Client: The target is a eukaryotic BolA-like protein, possibly a single domain of it: MAVSKEQVESVLKEKLQPTNLVVEDTSGGCGASFDVKIASPLFAGKRVLERHRMVNSALTEELKSIHALTIKPVTPEQWVE

The starting design is a 69-residue minibinder: GEEEEEEDAEVEFEFEVRFIDGRVVRERFRMRARDINDRLWDIVARRVRRIVPDDNAIVEITIRRRPAQ

The two are predicted to dock like this:
């Protein structure tokens, strides 16, 4: 099955309980590249690189089809529109 | 099969780190395709920490897989 923006959103909501989540397909709708901005209380006390690992772990299946992934993983207090 | 060829092949990644002060640093590395799921983030993390000892300076990280041909 093709990876969609909605699939990425659904998985991240389930696994990381974000307070804010923005997922954009940066490949013109082809599902090859995504930009993920995510705020989660689960990132509190985690170093930025550990937060990245948590996001990639949640997306294990989707990463098989994704060629580029940009992640900005912040705590809710760090979230900026 | 395709998985066997990809497992043996080296793949090239590029990571890009954007900092609070607007700097952008990019670094490329190669690894075996079979190691991606287990080791990608450990490698990226180690390399980024050499560039930036304070994680708080990092705004976002992009990882891009590129064909190593």
């Amino acid at each position: 099955m093709a990876v969609s923006k909605e699939q990425v959103e659904s998985v991240l909501k389930e696994k990381l309980q974000p307070t804010n989540l923005v997922v954009e397909d940066t490949s013109g709708g082809c599902g090859a590249s995504f930009d993920v901005k995510i705020a989660s209380p689960l990132f509190a006390g985690k170093r930025v690189l550990e937060r990245h690992r948590m996001v990639n772990s949640a997306l294990t299946e989707e990463l098989k089809s994704i060629h580029a992934l940009t992640i900005k993983p912040v705590t809710p207090e760090q979230w900026v529109e | 099969g395709e998985e066997e060829e990809e497992e043996d092949a080296e793949v090239e990644f590029e990571f890009e780190v954007r900092f609070i002060d607007g700097r952008v640093v990019r670094e490329r590395f190669r690894m075996r395709a079979r190691d991606i799921n287990d080791r990608l983030w450990d490698i990226v993390a180690r390399r980024v920490r050499r560039i930036v000892p304070d994680d708080n300076a990092i705004v976002e990280i992009t990882i891009r897989r590129r064909p190593a041909q």

Where do they meet?

Consultant: The binder's third strand pairs with a target strand, with backbone hydrogen bonds from I61, I63 and R65 to target I71, L69 and H67. On the binder's second helix, W41 lies against target H52, R53 and N56, while binder V48 and R49 cover target L49. The following loop reaches target R47, V48 and K72.

All structures and binding changes here are computed from modelled interfaces, not measured. Each variant is built on and compared with the incumbent, the best design so far. Residues are the binder's unless I assign them to the target.

Client: What does R65L do on the third strand?

Consultant: It is predicted to diminish binding. Leucine keeps the backbone bond to target H67, so the contacts don't explain the drop. Arginine's charge or polar reach may matter.

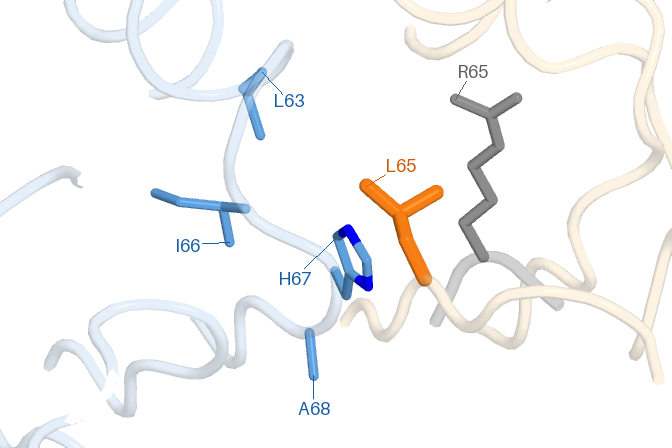
R65L near target L63, I66, H67 and A68, with the old side chain gray, the new one orange and target residues blue. These views use one predicted model apiece and draw its polar contacts as dashes; the description keeps to bonds found in a majority of the models.

Client: And T62L with I63W, on the same strand?

Consultant: Computed binding goes down. Leucine still touches target T70 but lacks the hydroxyl to hydrogen-bond with it. Tryptophan adds contacts with target L63, I66, H67 and L69, yet D55 lets go of target V48. Either replacement could be responsible.

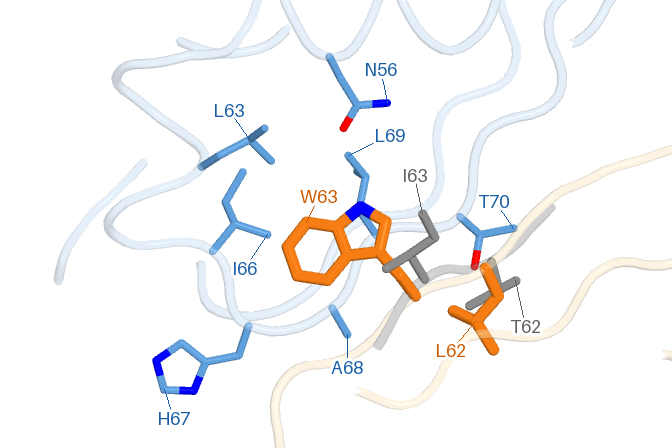
T62L and I63W beside target L63, I66, H67, L69 and T70.

Client: What about N37G, in the loop before the second helix?

Consultant: This is predicted to be advantageous, and it becomes the incumbent. Asparagine had no stable contact, and glycine only grazes target T60 and K64. Its small size or backbone freedom may help the loop settle.

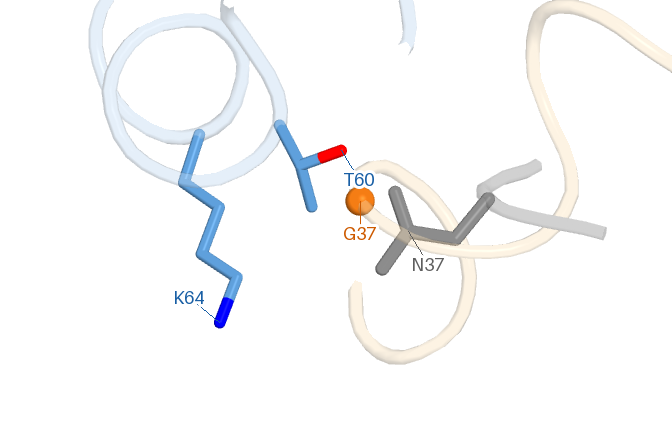
N37G near target T60 and K64.

Client: Suppose G37Q comes with I61Y.

Consultant: That variant is predicted to bind far worse. It has no reliably placed complex, so its contacts are unknown. I61 sat against target H52 within the strand pairing, where tyrosine may be too large, but losing the glycine could also contribute.

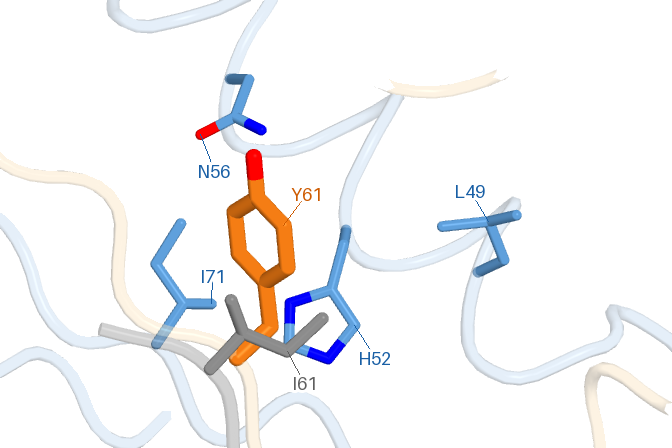
I61Y with target L49, H52, N56 and I71.

Client: How do D55W and I63Y fare?

Consultant: Computed binding falls sharply. In the loop, D55 made a salt bridge with target R47 and hydrogen bonds to the backbone of target V48 and L49, all lost with tryptophan. Tyrosine gains a hydrogen bond to target N56, but the pair apparently costs more than it adds.

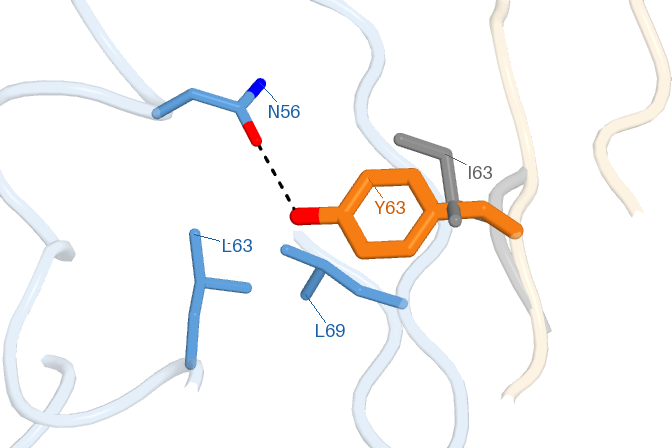
I63Y among target N56, L63 and L69.

Client: What happens with V48I on the helix and E60T on the strand?

Consultant: They are predicted to boost binding, and both are carried forward. Isoleucine offers target L49 a larger hydrophobic surface, while threonine keeps contact with target K72 and gives up target T70. Nearby, V52 replaces R49 against target L49, and the backbones of D55 and N56 bond to target V48 and Q78. The loop may sit better, though neither replacement can take sole credit.

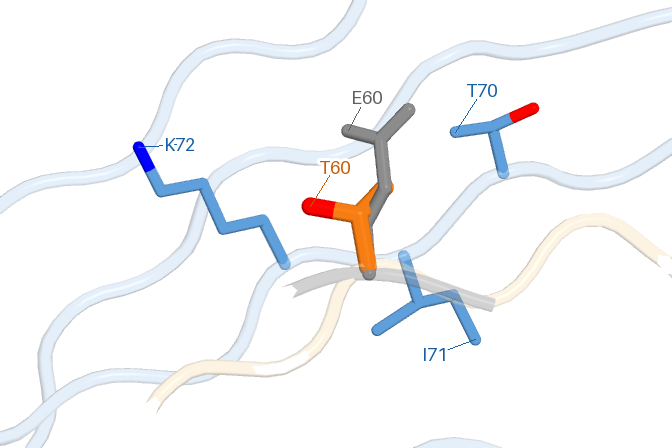
E60T alongside target T70, I71 and K72.

Client: And V59A with R65V?

Consultant: The pair is predicted to be severely damaging. V59 rested on target V48 and made a backbone hydrogen bond to target H52, and alanine does neither. Valine at 65 retains the backbone bond to target H67 but loses the packing. Shortening both side chains plausibly loosens both ends of the strand.

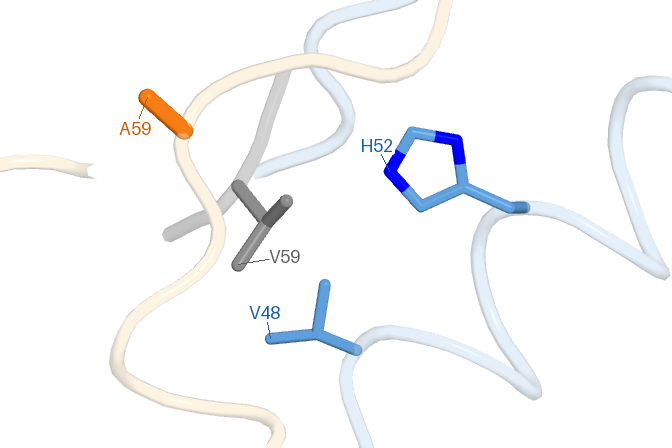
V59A next to target V48 and H52.

Client: What of the loop replacements G37A and A57R?

Consultant: This variant is predicted to bind worse. G37 skimmed target T60, L63 and K64, and A57 skimmed target V48 and R51, whereas neither new residue holds a contact. D55 also loses its backbone bond to target V48. That fits a preference for glycine at 37 without isolating it.

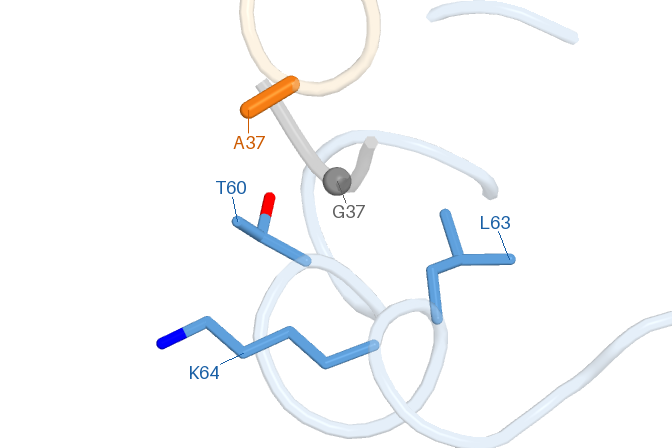
G37A near target T60, L63 and K64.

Client: How about A45L on the helix, with V59T?

Consultant: Computed binding goes down. Leucine reaches target L49 and R53 where alanine hardly made contact, but W41 loses those same partners, suggesting competition for space. Threonine, shaped like valine but polar, gives up the packing against target V48 and the backbone bond to target H52.

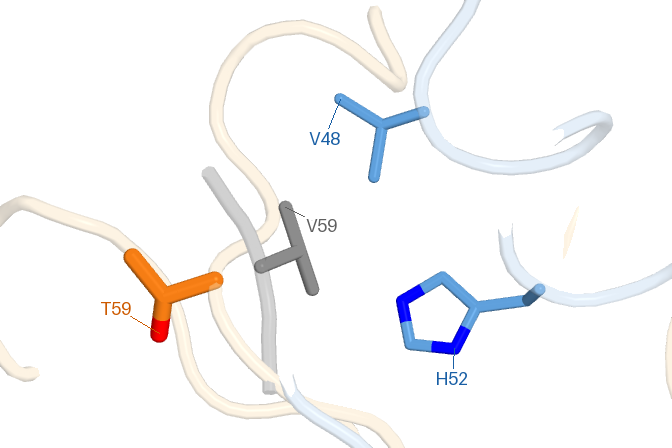
V59T beside target V48 and H52.

Client: What do D55H and T62N do?

Consultant: They are predicted to diminish binding. Asparagine preserves the hydrogen bond and packing with target T70, while histidine loses the backbone bond to target V48. Neighbouring loop contacts disappear too, making D55H the likelier cause, by inference only.

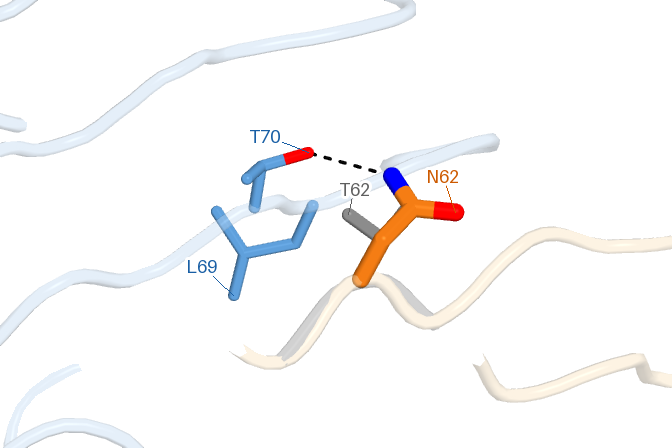
T62N with target L69 and T70.

Client: And D54E together with I61T?

Consultant: That combination is predicted to be damaging. D54 formed a salt bridge with target R47, which the longer glutamate loses despite having the same charge. Threonine keeps the strand pairing and adds a hydrogen bond to target H52, but offers less hydrophobic surface than isoleucine.

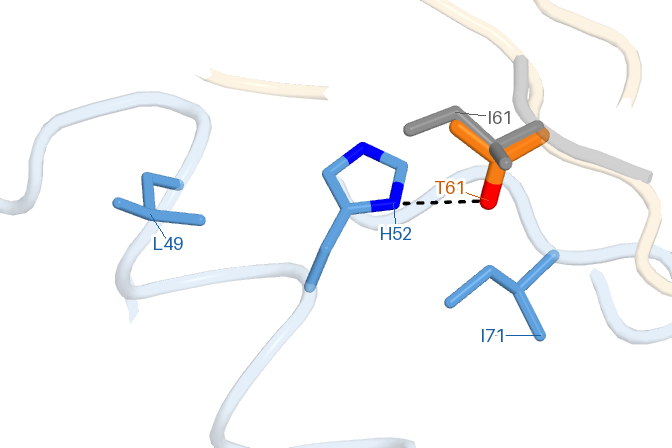
I61T among target L49, H52 and I71.

Client: What if D54E is paired with V59H instead?

Consultant: The variant is predicted to bind worse. Glutamate again misses target R47, and histidine lies against target K72 instead of target V48 and H52. Both D54E variants suggest that the acid's length matters, although each includes another replacement.

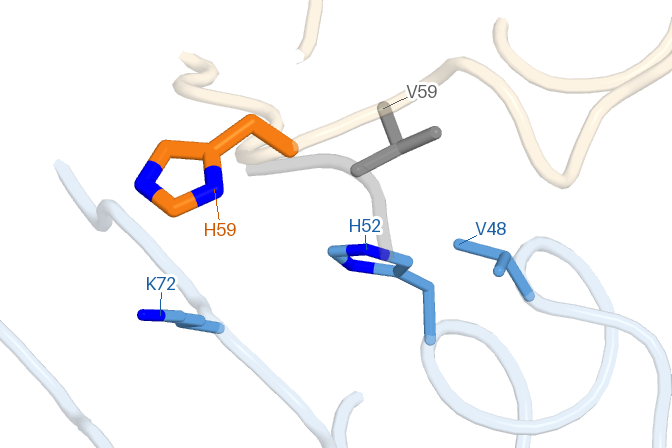
V59H near target V48, H52 and K72.

Client: What does W41F do on the helix?

Consultant: It is predicted to be tolerated, with about the same binding, so the incumbent stays. Phenylalanine still covers target H52, R53 and N56 but no longer reaches target L49. A new salt bridge from D42 to target R53 may offset that.

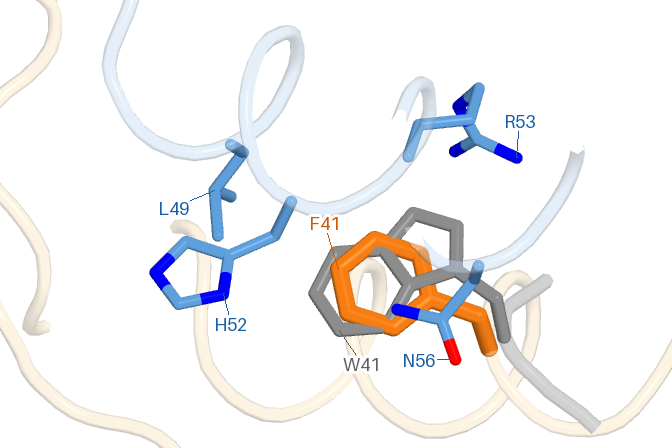
W41F with target L49, H52, R53 and N56.

Client: How do G37H and R65W turn out?

Consultant: Computed binding drops steeply. Histidine meets target T60, and tryptophan spreads over target L63, I66, H67 and A68. Elsewhere, however, W41 and V52 leave target L49, and D54 loses its salt bridge. Bulk at one end of the interface may unseat the other.

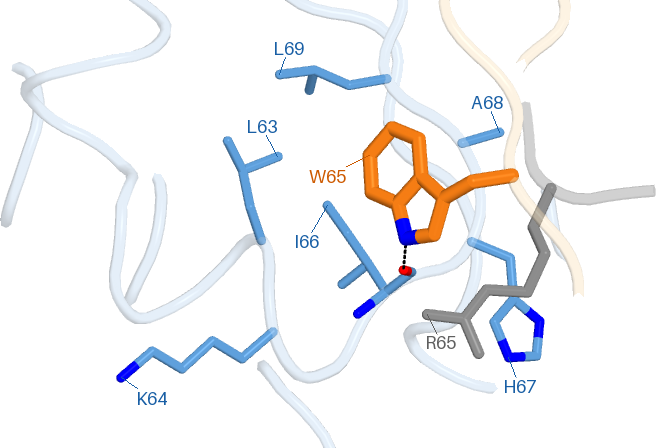
R65W beside target L63, I66, H67 and A68.

Client: And D38S, in the loop before the helix?

Consultant: Computed binding is essentially unchanged, and the replacement isn't kept. Aspartate only brushed target T60, and serine makes no lasting contact, so this side chain seems to contribute little.

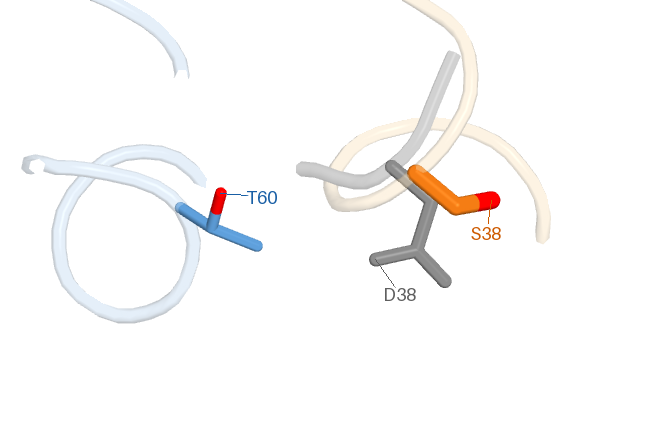
D38S near target T60.

Client: What about N56D, in the loop after it?

Consultant: It is predicted to be tolerated, leaving the incumbent in place. The hydrogen bond to target Q78 comes from the binder's backbone, which either residue can supply.

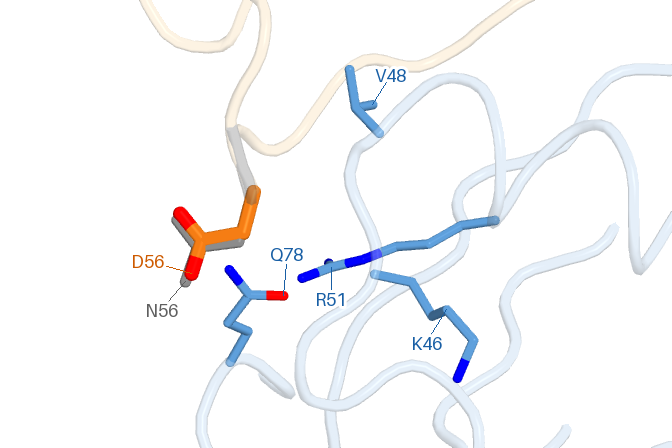
N56D with target K46, V48, R51 and Q78.

Client: And E12N on the first strand, combined with W41F?

Consultant: This variant is predicted to bind better, and both replacements are kept. As before, phenylalanine covers target H52, R53 and N56, and D42 pairs with target R53. Binder N56 also gains a hydrogen bond to target R51, and R65 gains one to the backbone of target L63. Since W41F alone made little difference, E12N appears to help in this combination, but position 12 has no stable target contact before or after, so the reason is unclear.

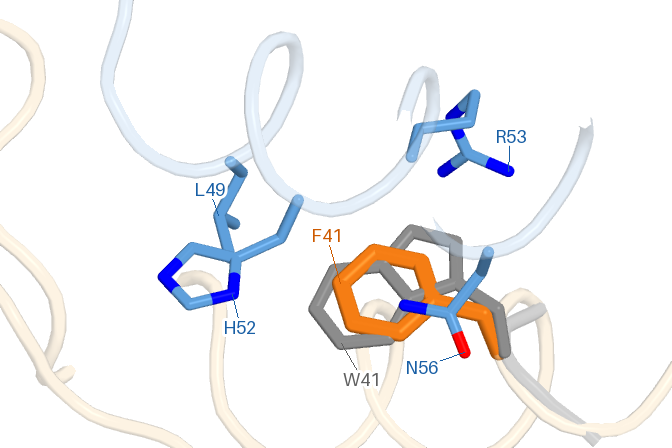
W41F, in the variant with E12N, beside target L49, H52, R53 and N56.

Client: Which design is best overall?

Consultant: The one carrying E12N, N37G, W41F, V48I and E60T, which is predicted to bind far better than the start: GEEEEEEDAEVNFEFEVRFIDGRVVRERFRMRARDIGDRLFDIVARRIRRIVPDDNAIVTITIRRRPAQ

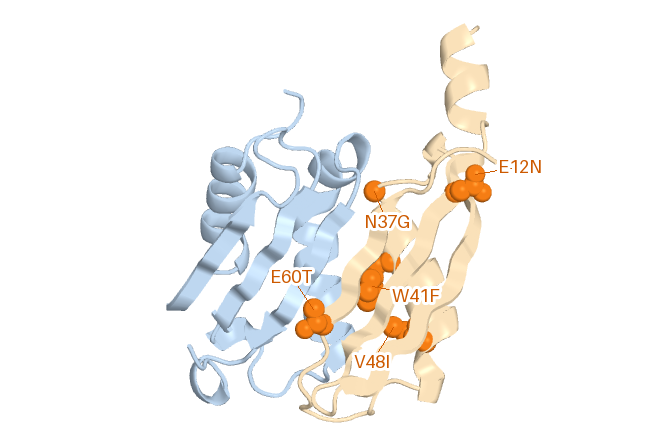
The final complex, with the target pale blue, the binder pale orange and side chains that differ from the start as orange spheres.

Client: So what does this target want from a binder?

Consultant: The predictions favor a strand paired with target H67, L69 and I71, carrying isoleucines at 61 and 63, a hydrogen-bonding partner for target T70 at 62, and arginine at 65. On the helix, they favor an aromatic ring at 41 against target H52, R53 and N56, with an acid at 42 beside target R53. Branched hydrophobic residues at 48, 52 and 59 cover target L49 and V48. In the loops, the preferred design has glycine at 37 and aspartates at 54 and 55, facing target R47 and the backbone of target V48.

The predictions argue against large aromatics at 61, 63 or 65, side chains at 37, and disturbing 54, 55 or 59, though most of that evidence comes from paired replacements. Added local contacts often came with losses elsewhere and weaker computed binding, so judge each replacement across the whole interface.